# Reading a nanobody interface with NHP2-like protein 1

The target is NHP2-like protein 1: LLLTNRNSADSVVNPKAYPLADATLSKTILDLVQQAANYKQLRKGANEATKTLNRGISEFIVMAADAEPLEIILHLPLLCEDKNVPYVFVRSKQALGRACGVSRPVIATSVTIKEGSQLKPQIQSVQMAIERLLV

The starting nanobody, numbered sequentially along its chain: QVQLVESGGGMVQPGGSLRLSCAASGFTFDDYPMSWVRRAPGKGPEWVSVILAKSPLTSYADSVEGRFTISRDNAKNTLYLQMNSLKPEDTALYYCARISYIDHSSAKIYWGQGTQVTVSS

Folding the sequences together gives this model.
């Protein structure tokens, strides 16, 4: 197992943080997370992400590759595969926290299902982009 | 209070088998994914395996996949690790682990005292 070093350079990412969004996709994902928070379609934290997956109400899961240690969230990819929910890592828990509208880092978040959501086209676009990373 | 007590370690020759157990108390066992972690002499912790709480899906470190099987019995609050085809490299102190999130970015990891596995001729 590889432990993430908090003082690491931007180019060093734990290989278990797969799939990892590139800079362009990360910006798109983080903007959507912020909009999801504004539309009350966001649950923050690994506990809440786990709950949404178990309840079948998650559109996709975003995780931070610099969680320390990363293994504390590695059950989430497994659960996502079990529930057929797209998942992706972004590099920075600080950036994910800001997108969630909190002043603290966030290591996992769930964008949730909402009937009639105005975000549906953007959510579907991100889901497709995540699936292309897995090819 | 959370308690995890590992057992079943011992000395075994290469190619042998052992089954580790972890008795859990002080929390609702079947609500939590559970992990095995090992610490070999002179090395840091290595996360060996995880099992989900409600769906019995599992994942393994590359070094043990195909040889080790994690399982759980939620009625007995017990986690297991079946270790087959043991190698000297598997020599380590083995811990059962449960993760408890403190906030959005950090966790406390609960471990027991560990059980020693020694694989040598």
């Amino acid at each position: 197992l590889l432990l993430t070093n908090r003082n690491s350079a931007d180019s060093v990412v734990n290989p278990k943080a797969y799939p990892l969004a590139d800079a362009t996709l990360s910006k798109t994902i983080l903007d959507l997370v912020q909009q999801a928070a504004n539309y009350k379609q966001l649950r923050k934290g690994a506990n809440e992400a786990t709950k949404t997956l178990n309840r079948g109400i998650s559109e996709f899961i975003v995780m931070a590759a610099d969680a320390e240690p990363l293994e504390i969230i590695l059950h989430l990819p497994l659960l996502c595969e079990d529930k057929n929910v797209p998942y992706v890592f972004v590099r920075s828990k600080q950036a994910l926290g800001r997108a969630c509208g909190v002043s603290r880092p966030v290591i996992a978040t769930s964008v949730t299902i909402k009937e009639g959501s105005q975000l549906k086209p953007q959510i579907q676009s991100v889901q497709m982009a995540i699936e292309r990373l897995l090819v | 209070q959370v308690q995890l007590v590992e057992s079943g370690g011992g000395m075994v020759q290469p190619g042998g088998s052992l089954r580790l157990s972890c008795a859990a108390s002080g929390f609702t066992f079947d609500d939590y994914p559970m992990s095995w972690v090992r610490r070999a002499p002179g090395k840091g912790p290595e996360w060996v395996s995880v099992i989900l709480a409600k769906s019995p899906l599992t994942s393994y470190a590359d070094s043990v996949e195909g040889r080790f099987t994690i399982s759980r019995d939620n009625a007995k609050n017990t986690l297991y690790l079946q270790m087959n085809s043991l190698k000297p490299e598997d020599t380590a102190l083995y811990y059962c682990a449960r993760i408890s999130y403190i906030d959005h970015s950090s966790a406390k990891i609960y471990w027991g005292q560990g059980t020693q596995v020694t694989v040598s001729s």

All structures and outcomes here are computational predictions, not measurements.

## 1. What does S105D do in CDR3?

The binder's Ser105 rests against the target's Pro105.

Result: The variant is a poorer predicted binder than the starting design. Asp105 keeps the proline contact, and binder Asp103 gains a salt bridge to target Arg104, so the contacts do not explain the decline.

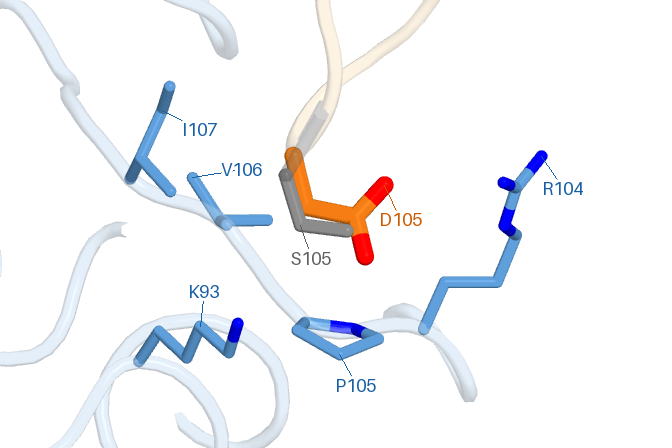
S105D near target Arg104 and Pro105, with the old side chain gray, the new one orange and target residues blue. The close-ups each come from a single predicted structure, whose polar contacts are dashed; the text goes by what most predictions agree on, which may be fewer bonds.

## 2. How does A107G fare?

The methyl group of Ala107, in CDR3, touches target Ile72.

Result: A107G badly underperforms the starting design in silico, yielding no reliable complex. Glycine probably sacrifices a hydrophobic contact and loosens the loop.

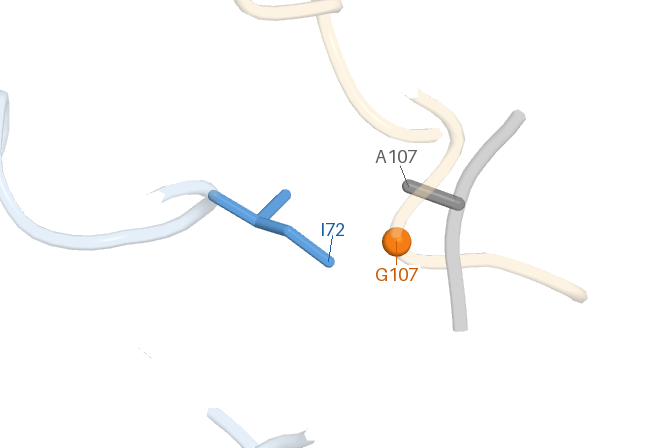
A107G beside target Ile72.

## 3. What about A107I?

This substitution puts a branched side chain where the binder's alanine meets target Ile72.

Result: It is a far poorer predicted binder, with no dependable placement on the target. Together with glycine, this suggests a space that fits a methyl group and little more.

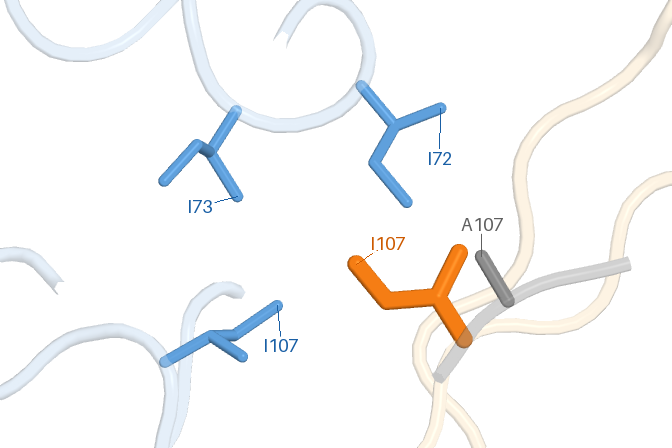
A107I with target Ile72, Ile73 and Ile107.

## 4. What follows from I109M?

Ile109, further along CDR3, also leans on target Ile72.

Result: Predicted binding is far poorer, and the binding geometry is uncertain. Flexible methionine may support the loop less well than branched isoleucine.

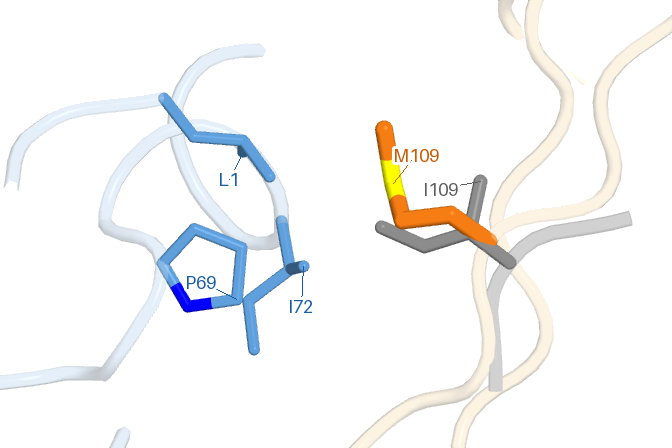
I109M near target Pro69 and Ile72.

## 5. What does L52M do in CDR2?

The binder's Leu52 nestles against His75, Leu78 and Leu79 on a target helix.

Result: The variant underperforms the starting design by a wide margin in silico and cannot be placed with confidence. Both side chains are hydrophobic, so leucine's shape probably matters.

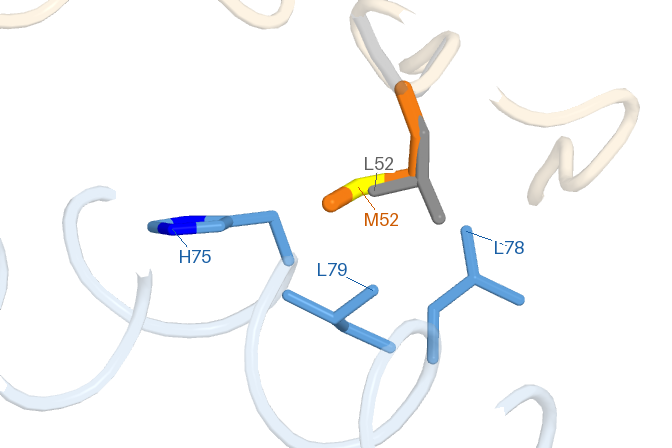
L52M laid onto the earlier design's pose, with target His75, Leu78 and Leu79.

## 6. How does H104Y compare?

His104 in CDR3 contacts target Lys44 and Val106, while its backbone hydrogen-bonds to that of target Ile107.

Result: This is a far better predicted binder and becomes the running best. Tyr104 keeps those interactions and also reaches target Val102 and Arg104, although binder Leu52 loses touch with target His75. The larger ring likely fills this mostly loop-lined surface more completely.

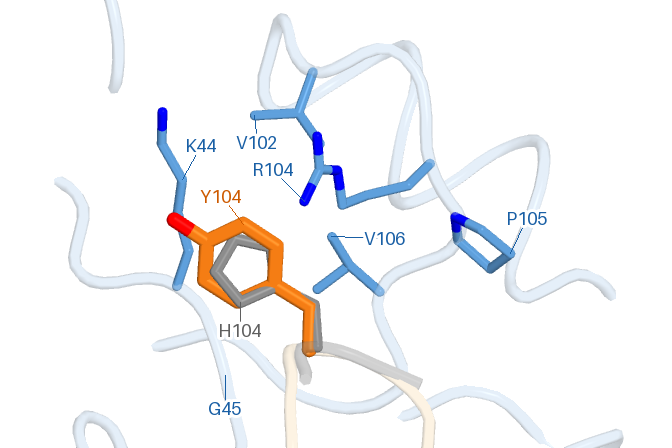
H104Y among target Lys44, Val102, Arg104 and Val106.

## 7. What happens with Y104W?

Tryptophan replaces the binder's Tyr104, which lies against target Lys44, Val102, Arg104 and Val106.

Result: The two are about level in silico, so tyrosine stays. Trp104 retains the contacts and the backbone hydrogen bond and adds target Gly45. Either large aromatic seems to cover the useful surface.

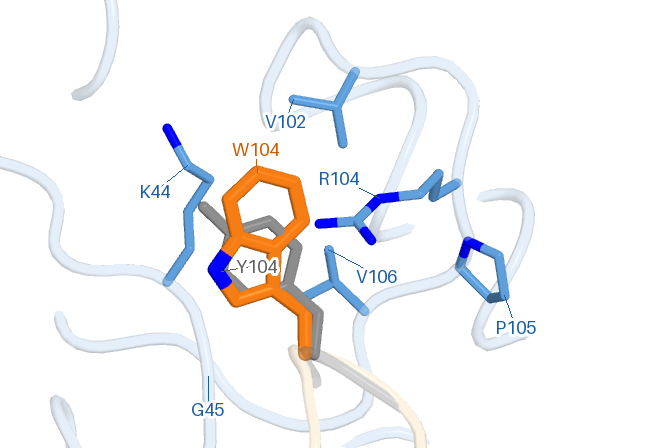
Y104W among target Lys44, Gly45, Val102 and Val106.

## 8. What is the effect of S55H?

Ser55 in CDR2 only grazes target Asp82.

Result: S55H underperforms the running best in silico. His55 brushes target Asp82 and Lys83, and binder Leu52 regains target His75. These contacts offer no clear reason for the drop.

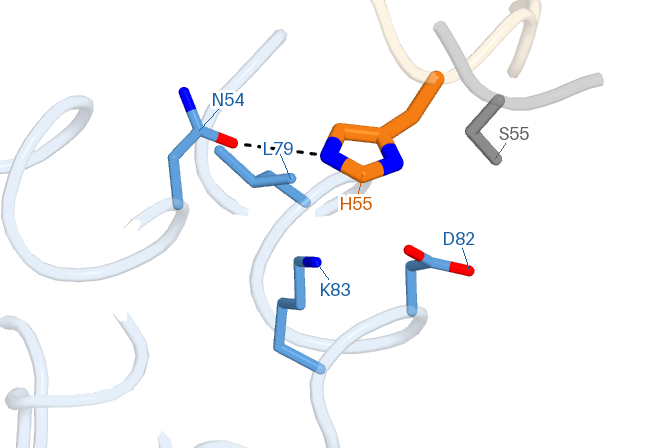
S55H near target Asp82 and Lys83.

## 9. How does Y101V fare?

Tyr101 in CDR3 contacts target Ala46, Asn47, Ile72 and His75, and hydrogen-bonds to the backbone of that isoleucine.

Result: Valine makes a far poorer predicted binder, without a trustworthy complex. It is probably too short to span these helical residues, and its side chain cannot hydrogen-bond.

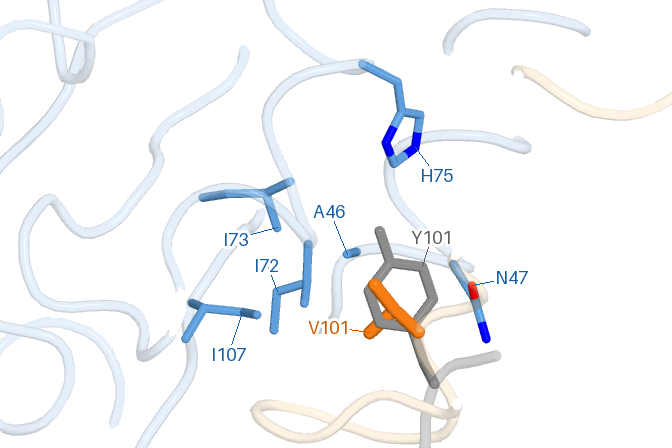
Y101V with target Ala46, Asn47, Ile72 and His75.

## 10. And Y101T?

Threonine offers a hydroxyl, like the binder's Tyr101 that bonds to target Ile72, but has no ring.

Result: This variant also underperforms heavily in silico, and its position is unresolved. A hydroxyl apparently needs the ring's reach and packing surface to be useful here.

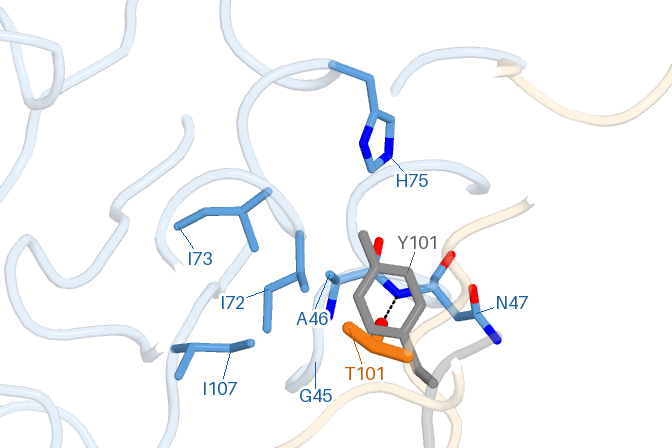
Y101T with target Ala46, Asn47, Ile72 and His75.

## 11. What does S105I change?

The binder's Ser105, against target Pro105, now becomes a larger hydrophobic residue.

Result: The design is a much poorer predicted binder than the running best, with no convincing docked arrangement. Since aspartate also lost ground, this loop position may prefer a small, neutral side chain.

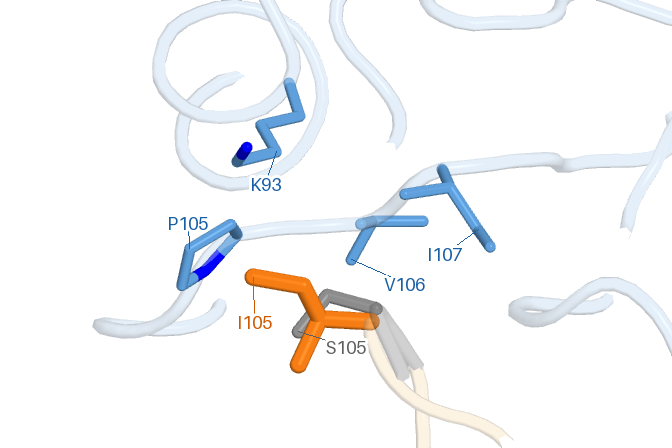
S105I near target Lys93, Pro105 and Ile107.

## 12. What comes of T58K?

Thr58 in CDR2 makes only glancing contact with target Leu78.

Result: Predicted binding is essentially unchanged, and the substitution is not kept. Lys58 likewise skims that leucine, and its charge appears to find no partner.

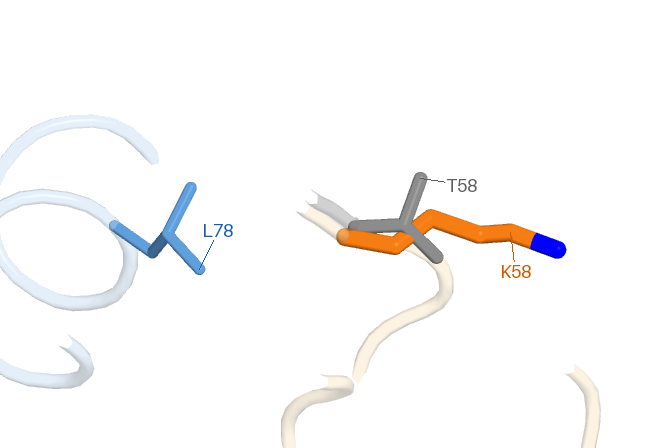
T58K beside target Leu78.

## 13. How does I99N compare?

Ile99 in CDR3 presses against target Ile72. Asparagine is similar in size but polar.

Result: In silico, I99N greatly underperforms the running best and gives no reliable binding mode. An amide is likely a poor partner for the target's hydrophobic side chain.

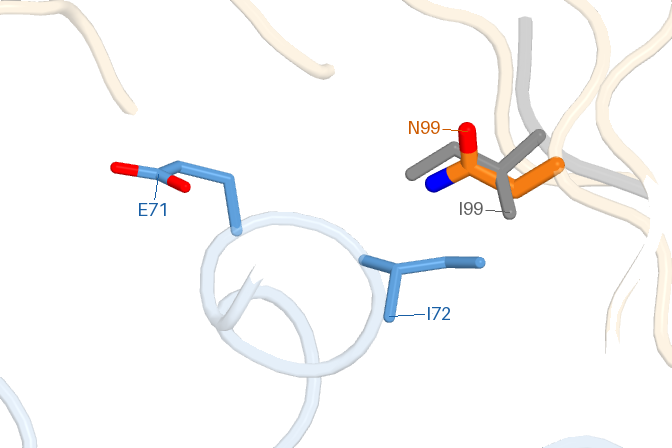
I99N near target Glu71 and Ile72.

## 14. What about T58A?

Alanine shortens the binder's Thr58, at the fringe of target Leu78.

Result: T58A is a better predicted binder and joins H104Y in the running best. Ala58 still scarcely meets that leucine. Binder Leu52 gains target Asp82, while binder Leu57 and Ile109 lose target Leu78 and Ile72, respectively. The interface may settle differently, but the contacts leave the gain unexplained.

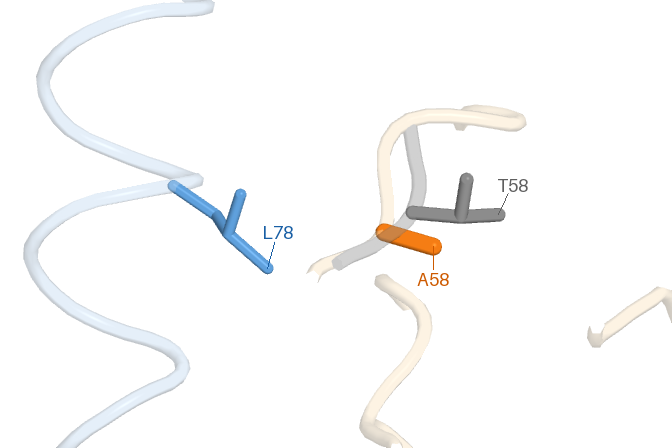
T58A beside target Leu78.

## 15. What does L57R do?

Leu57 in CDR2 lies against the target's Asp82.

Result: The variant outperforms the running best in silico and takes its place. Arg57 contacts target Leu78 and forms salt bridges with target Glu81 and Asp82, and binder Ser55 gains a hydrogen bond to the same aspartate. A long, positive side chain probably suits this acidic stretch of helix better than leucine does.

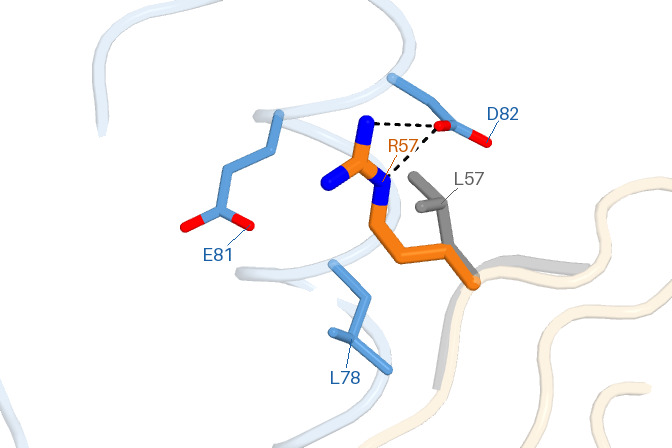
L57R with target Leu78, Glu81 and Asp82.

## 16. How does R57K fare?

Lysine keeps the charge of the binder's Arg57, which spans target Leu78, Glu81 and Asp82.

Result: The designs roughly tie in silico, and arginine stays. Lys57 retains only the contact and salt bridge with target Asp82. Binder Ser55 loses its hydrogen bond, and binder Leu52 loses target His75. Positive charge near the aspartate may matter more than the extra contacts.

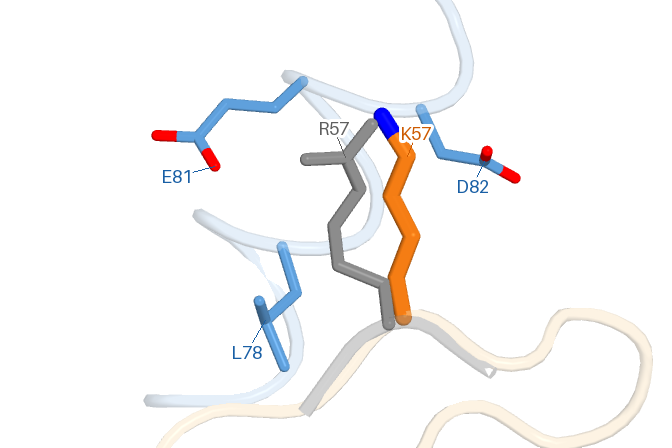
R57K with target Leu78, Glu81 and Asp82.

## What does this target want from a binder?

The best design overall carries L57R, T58A and H104Y, and is a far better predicted binder than the start, with a confidently modelled interface.

Its sequence: QVQLVESGGGMVQPGGSLRLSCAASGFTFDDYPMSWVRRAPGKGPEWVSVILAKSPRASYADSVEGRFTISRDNAKNTLYLQMNSLKPEDTALYYCARISYIDYSSAKIYWGQGTQVTVSS

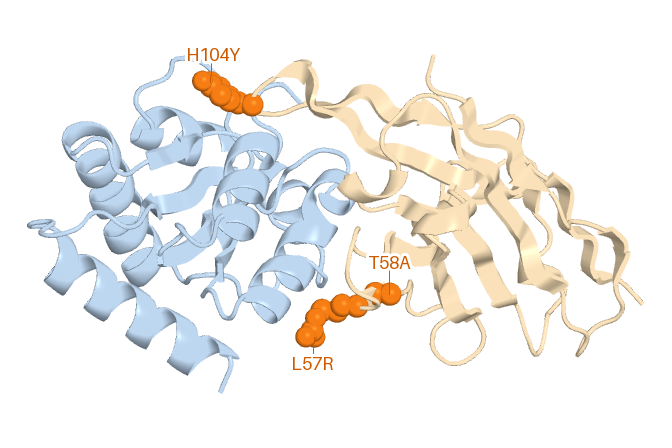
The final complex, with the target pale blue, the binder pale orange and side chains that differ from the start as orange spheres.

The predictions favor a close fit around target Ile72, supplied by the binder's hydrophobic Ile99, small Ala107 and hydrogen-bonding Tyr101. They also favor a large aromatic, tyrosine or tryptophan, at binder position 104, facing target Lys44, Val102 and Val106.

In CDR2, the preference is for Leu52 against target His75, Leu78 and Leu79, and for arginine or lysine at binder position 57 near target Asp82. Alanine is favored at binder position 58, for unclear reasons. Binder Pro33, Trp47 and Ser59 also touch the target's helical surface but were not varied.

In the binder, the predictions argue against removing the ring at 101, resizing Ala107, making Ile99 polar, or enlarging Ser55 or Ser105. They also disfavor methionine at 52 or 109, even though Ile109 no longer packs against the target in the final model.